Side-chain swaps in a nanobody against a Sporomusa DnaA N-terminal domain-containing protein

The target is a DnaA N-terminal domain-containing protein from Sporomusa, with the sequence: MAQIAAQSDLTLLWHQILQDLKKEMIKPLFDTWITNIVPIELNDSDLIVGTPKQFVKEWLEGRYNELLKDFVTKYTGKDLNIVYVNLDTALPIPEKSELRPLTQIEKLLRDFQGLTSEKQKKVIEFVEVLQTMD

The starting nanobody, numbered sequentially along the chain rather than by an antibody scheme, is: QVKLQQSGGGLVQPGGSLRLSCAASESISSINYMGWYRQAPGNQRELVATIYSGGYTQYADSVKGRFTISRDNAKNTVYLQMNNLEPGDTAVYYCNLVLFPTSNEAIQYWGQGTQVTVSS

None of these binders has been made or tested; all structures and binding effects are predictions.

After the first step, Tyr56→Trp + Gln108→Asn, predicted binding is worse than that of the starting design, which stays the reference. The nanobody's Tyr56, in CDR2, lies against target Val38 and Pro39, and its Gln108, in CDR3, against target Pro92. The variant cannot be placed reliably on the target, so we cannot tell which swap is responsible.

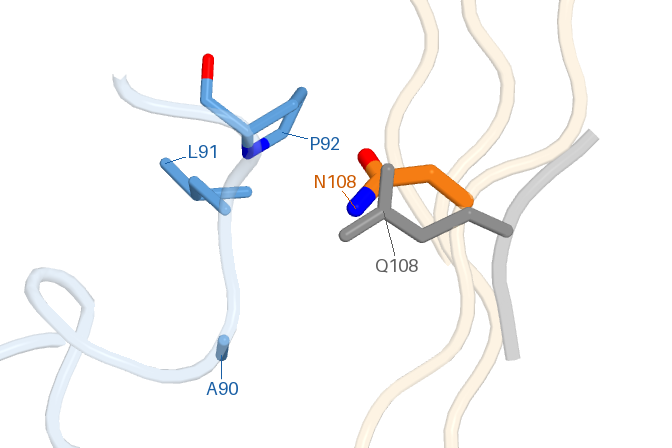
Gln108→Asn overlaid on the earlier pose near target Ala90, Leu91 and Pro92, with the old side chain gray, the new one orange and target residues blue. Here and below, any dashes link polar atoms that lie close in one sampled model; only those that persist from model to model count as bonds in the text.

Tyr52→His + Gly54→Ile makes for a far worse binder in the model, and we keep the reference. In CDR2, Tyr52 covers target Val38 and Ile40, while Gly54 forms a backbone-to-backbone hydrogen bond with Ile40, part of a target strand. No convincing pose emerges. Histidine offers less hydrophobic surface, and a branched isoleucine could crowd the close approach of the backbones.

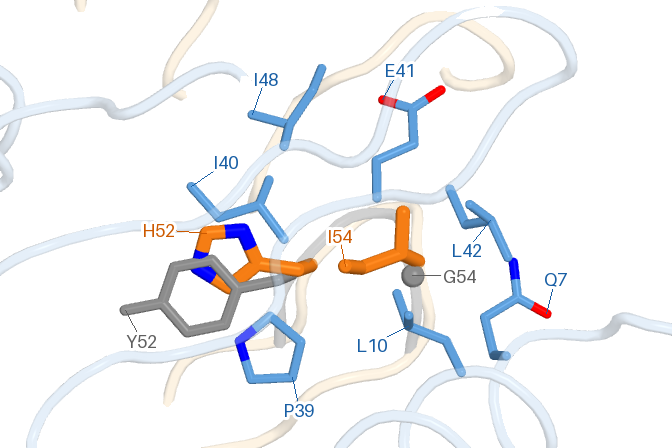
Tyr52→His + Gly54→Ile overlaid on the earlier pose near target Pro39, Ile40 and Glu41.

The Ser53→Lys + Tyr56→Trp + Thr102→Arg variant shows better predicted binding and becomes the reference. In CDR2, Ser53 hydrogen-bonds to target Glu41 and the Ile40 backbone; the lysine replacing it lies along Glu41 and forms a salt bridge with it. Trp56 keeps the tyrosine's contacts with Val38 and Pro39, and its larger ring also reaches Thr11, Trp14 and His15 on a target helix. In CDR3, Thr102 has no steady partner, whereas arginine pairs with target Asp46. Charge pairing and broader packing are both plausible contributors, though we cannot divide the credit.

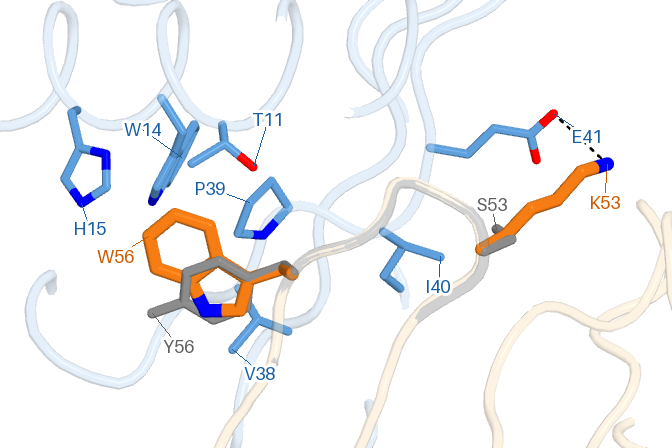
Tyr56→Trp and Ser53→Lys, with the old binder overlaid on the new pose, beside target Thr11, Trp14, His15, Val38, Pro39 and Glu41.

If the binder then acquires Gly54→Pro + Arg102→Asp, the complex is expected to be much less stable, so neither swap is kept. The model finds no dependable pose. Proline restricts the backbone and has no amide hydrogen, which may disrupt the pairing of position 54 with target Ile40. Aspartate at 102 would replace the salt bridge to target Asp46 with like charges.

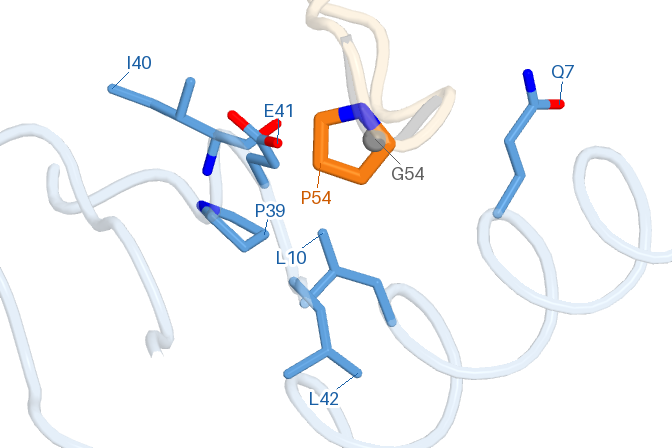
Gly54→Pro overlaid on the earlier pose near target Pro39, Ile40 and Glu41.

Next the binder is altered in CDR3 by Asn96→Lys + Asn104→Gln. Its predicted grip loosens greatly, and the reference stands. Asn96 rests against Pro92 in a target loop, while Asn104 makes no lasting contact. A long, charged lysine may fit poorly against the proline ring, but the variant's placement is too uncertain to confirm that.

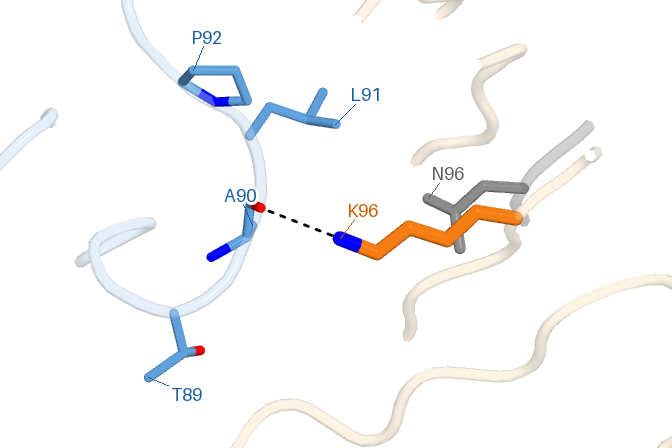
Asn96→Lys near target Thr89, Ala90, Leu91 and Pro92.

Modeling suggests that with Asn96→Phe + Phe100→Tyr the binder loses affinity, and we set the pair aside. The pose shifts, and Phe96 does not keep the asparagine's contact with target Pro92. Phe100, also in CDR3, spans a hydrophobic patch of target Ile40, Val85, Leu87, Ala90 and Leu91; the tyrosine retains only Val85 and Ala90. The nanobody's Tyr33 picks up Leu87, but its Val98 lets go of Leu91. The bulk at 96 or the hydroxyl at 100 could be displacing the loop.

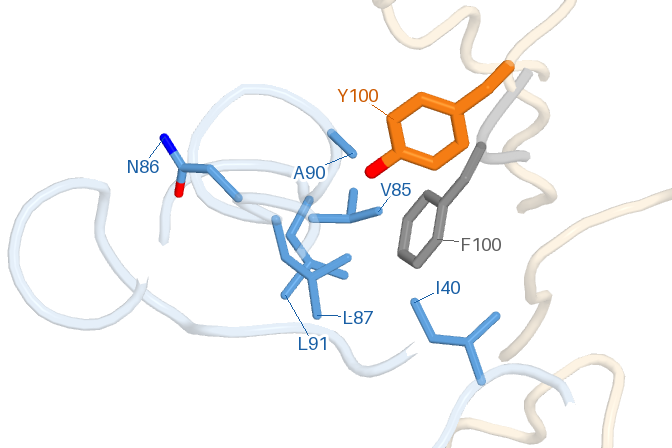
Phe100→Tyr beside target Ile40, Val85, Leu87, Ala90 and Leu91.

Binding after Asn96→Gly + Phe100→Pro is predicted to be far worse than that of the reference, which we retain. There is no trustworthy pose to inspect. Glycine removes the side chain that meets target Pro92, and proline replaces the ring on the hydrophobic patch while constraining CDR3, so both packing and loop shape may suffer.

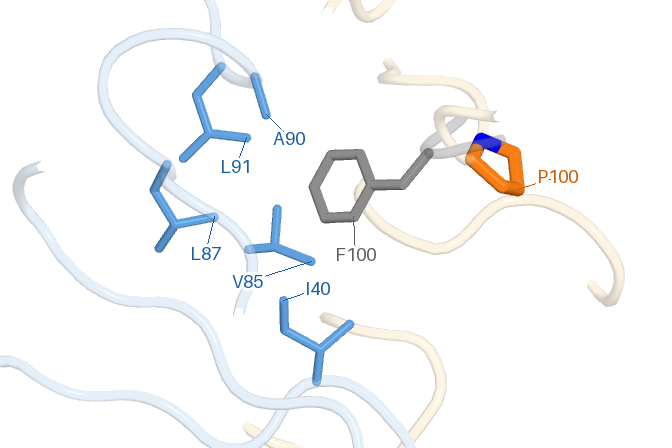
Phe100→Pro overlaid on the earlier pose near target Ile40, Val85, Leu87, Ala90 and Leu91.

Against this target, Tyr33→Ile + Ile107→Lys gives a better predicted binder, and it takes over as the reference. In CDR1, isoleucine packs against target Leu91 just as the tyrosine does, a reasonable match of aliphatic side chains. Position 107, in CDR3, has no steady target contact as either residue. Meanwhile the nanobody's Val98 loses Leu91, and its Phe100 loses both Leu87 and Leu91. The contacts do not explain this gain.

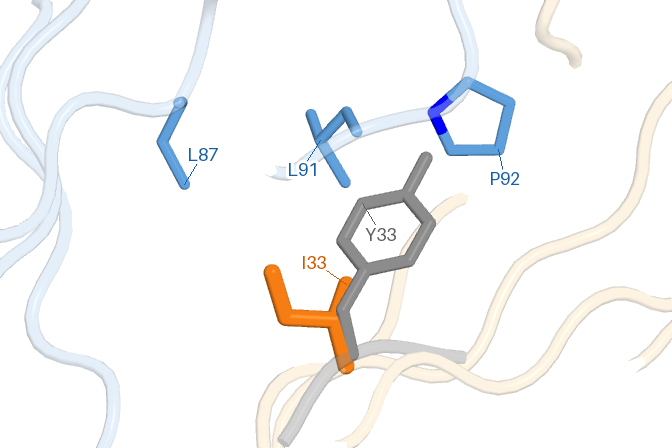
Tyr33→Ile beside target Leu87, Leu91 and Pro92.

The Tyr52→Val + Ala106→Tyr variant binds much more poorly in the prediction and is dropped. It has no well-defined pose. Valine is probably too short to cover target Val38 and Ile40 as Tyr52 does. In CDR3, the small Ala106 sits against target Ala90, where a tyrosine may not have room.

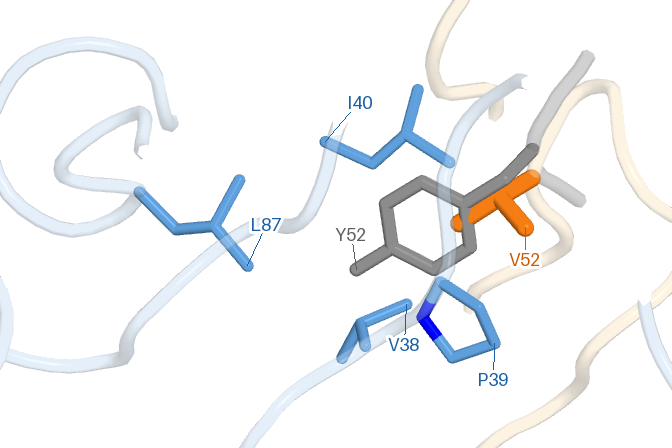
Tyr52→Val near target Val38, Pro39, Ile40 and Leu87.

With Phe100→Leu + Ser103→Gly, the modeled complex becomes more stable, and both swaps go into the reference. Phe100 by now touches target Ile40, Val85 and Ala90, and leucine keeps only Val85. Position 103 makes no steady contact before or after. Leucine preserves the hydrophobic character and glycine might let CDR3 settle more comfortably, but that is conjecture, since no added contact accounts for the result.

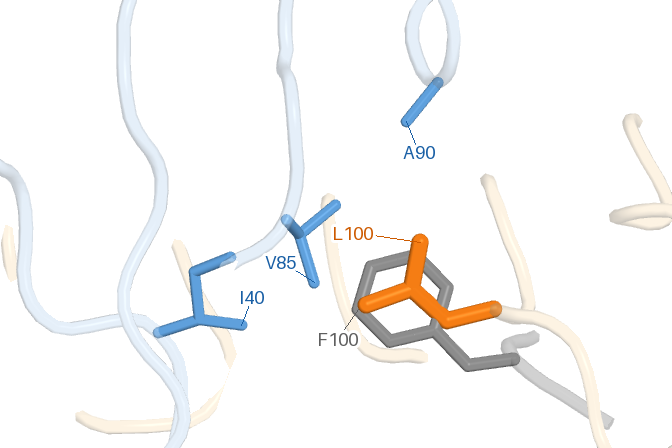
Phe100→Leu beside target Ile40, Val85 and Ala90.

We then alter CDR3 by Val98→Ala + Leu100→Pro. The computed grip is much looser, so the reference is unchanged. Val98 only grazes target Ala90 and Pro92, and alanine grazes Ala90 alone. Pro100 still meets target Val85, and new contacts even appear: the nanobody's Asn32 packs against Ile40, its Pro101 against Ala90, and its Tyr37 hydrogen-bonds to the Pro92 backbone. None of this explains the loss, although consecutive prolines at 100 and 101 may hold the loop in an unfavorable shape.

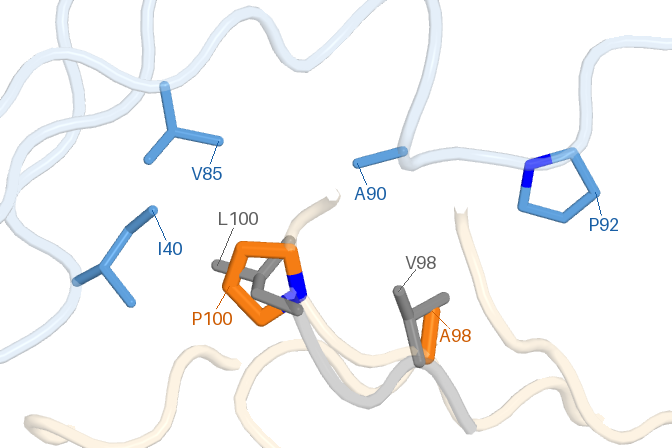
Leu100→Pro + Val98→Ala beside target Ile40, Val85, Ala90 and Pro92.

Upon Gly55→Ile + Leu100→Pro, the model has the binder losing much of its affinity, and we stay with the reference. Gly55, in CDR2, just brushes target Thr11, and Leu100 rests on Val85; the variant cannot be positioned with confidence. Isoleucine might crowd the target helix, but proline at 100 has now accompanied a large loss with each of three different partners, which makes it a suspect in its own right.

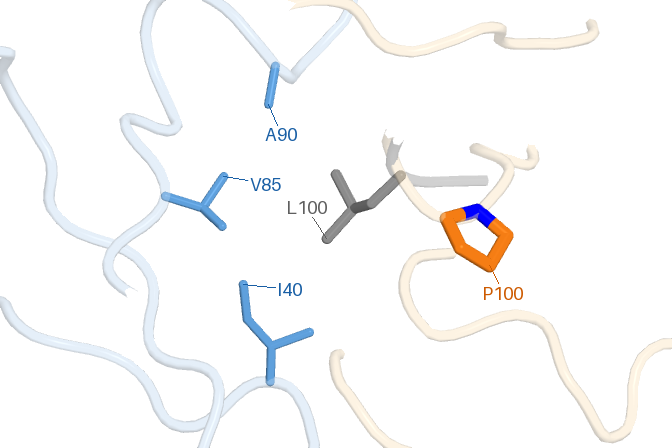
Leu100→Pro overlaid on the earlier pose near target Ile40, Val85 and Ala90.

After Asn32→Ala + Gly54→Leu, predicted binding falls far below that of the reference, and the pair is discarded. Alanine cannot make the hydrogen bond that Asn32, in CDR1, gives to target Glu41. Leucine adds bulk where Gly54 meets the Ile40 backbone. With no reliable pose, either swap could be responsible.

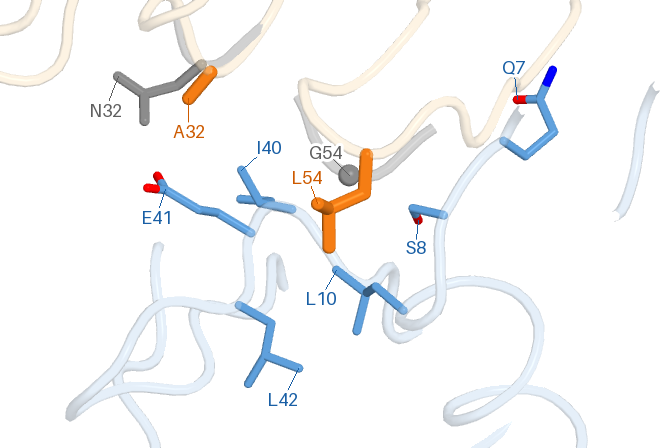
Gly54→Leu + Asn32→Ala overlaid on the earlier pose near target Leu10, Ile40 and Glu41.

Gly54→Leu + Gln58→Asn yields a far worse binder by prediction, leaving the reference in place. Here we do have a pose, and it has shifted. Leu54 packs against target Leu10, Pro39 and Ile40, but the backbone hydrogen bonds to Ile40 from both position 54 and the neighboring Lys53 are gone. Gln58, in CDR2, lies on target Val38, whereas the asparagine packs against and hydrogen-bonds to Glu95. Elsewhere, the nanobody's Tyr37 and Arg45 reach target Ile93, and its Gln108 hydrogen-bonds to the Ala90 backbone. I would infer that a side chain at 54 pushes CDR2 off the target strand, and that the new contacts do not make up for it.

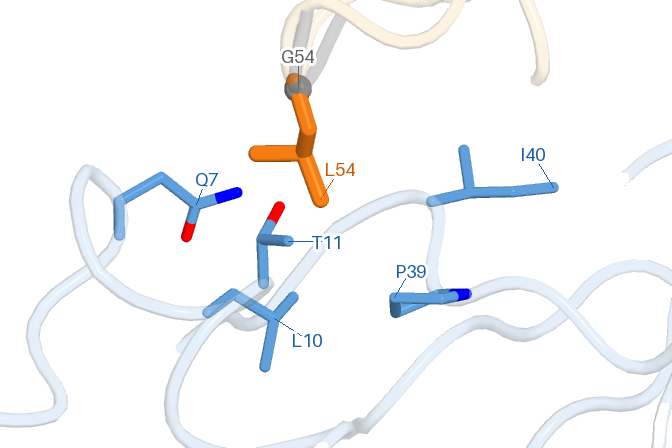
Gly54→Leu, with the old binder overlaid on the new pose, beside target Leu10, Pro39 and Ile40.

The Met34→Phe + Gln108→Asn variant shows improved binding in the model and is adopted as the reference. Position 34, in CDR1, has no steady target contact as either residue, and Asn108 packs against target Pro92 as the glutamine does. The difference lies in the framework, where Tyr37 and Arg45 now pack against target Ile93. Position 34 usually points into a nanobody's core, so phenylalanine may act indirectly, though the two swaps are not separated. Both swaps from the first step have now appeared in improved designs, so their effects seem to depend on context.

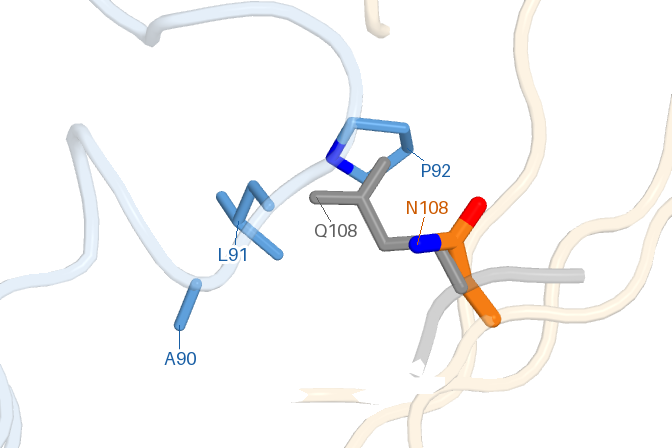
Gln108→Asn beside target Ala90, Leu91 and Pro92.

Should the binder take on Tyr52→Arg + Gly55→Asn, the predicted complex is far less stable, and the reference holds. No credible pose is found. Arginine brings a flexible, charged side chain to target Val38 and Ile40 in place of an aromatic ring, and asparagine adds bulk where Gly55 lightly touches Gln7 and Thr11. Losing the ring is the feature shared with the histidine-like and valine variants in the sense that none keeps tyrosine's broad face, though each came with another swap.

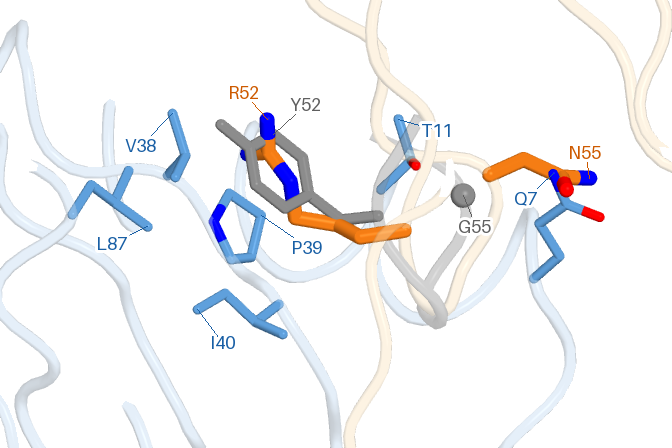
Tyr52→Arg + Gly55→Asn overlaid on the earlier pose near target Gln7, Thr11, Val38 and Ile40.

The best design overall therefore carries Tyr33→Ile + Met34→Phe + Ser53→Lys + Tyr56→Trp + Phe100→Leu + Thr102→Arg + Ser103→Gly + Ile107→Lys + Gln108→Asn. It is predicted to bind far better than the start, with a confidently modeled interface, and its sequence is: QVKLQQSGGGLVQPGGSLRLSCAASESISSINIFGWYRQAPGNQRELVATIYKGGWTQYADSVKGRFTISRDNAKNTVYLQMNNLEPGDTAVYYCNLVLLPRGNEAKNYWGQGTQVTVSS

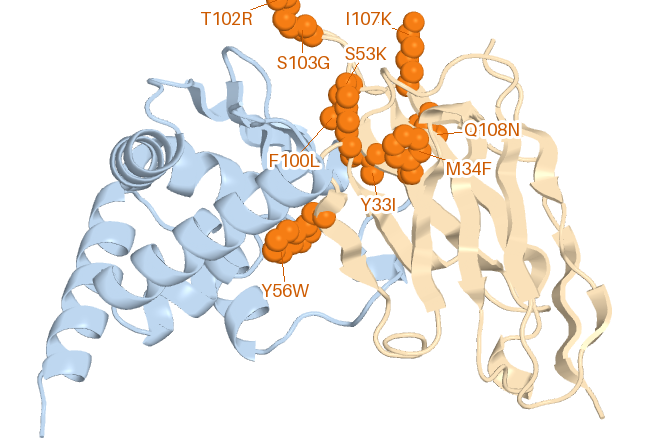
The whole final complex, with the target pale blue, the binder pale orange and the side chains that differ from the start as orange spheres.

The predictions favor a binder that fits CDR2 closely to the target strand from Val38 to Glu41. That means tyrosine at 52 over Val38 and Ile40, and glycine at 54, where it and Lys53 hydrogen-bond to the Ile40 backbone. Lys53 and Asn32 supply a positive charge and a hydrogen bond for target Glu41, Gln58 rests on Val38, and a large tryptophan ring at 56 bridges to the helix at Thr11, Trp14 and His15. Arg102 is retained too, but its salt bridge to target Asp46 is not a steady feature of the final model.

On the target's stretch from Val85 to Ile93, the models favor modestly sized hydrophobic side chains: Leu100 on Val85, Ile33 on Leu91 and Ala106 on Ala90. The nanobody's Asn96, Asn108, Tyr37 and Trp110 gather around target Pro92, and its Tyr37 and Arg45 cover Ile93. They argue against replacing Tyr52 or Asn96, putting a side chain on Gly54 or Gly55, and placing proline at 100, with the caution that each of these was tried only alongside another swap.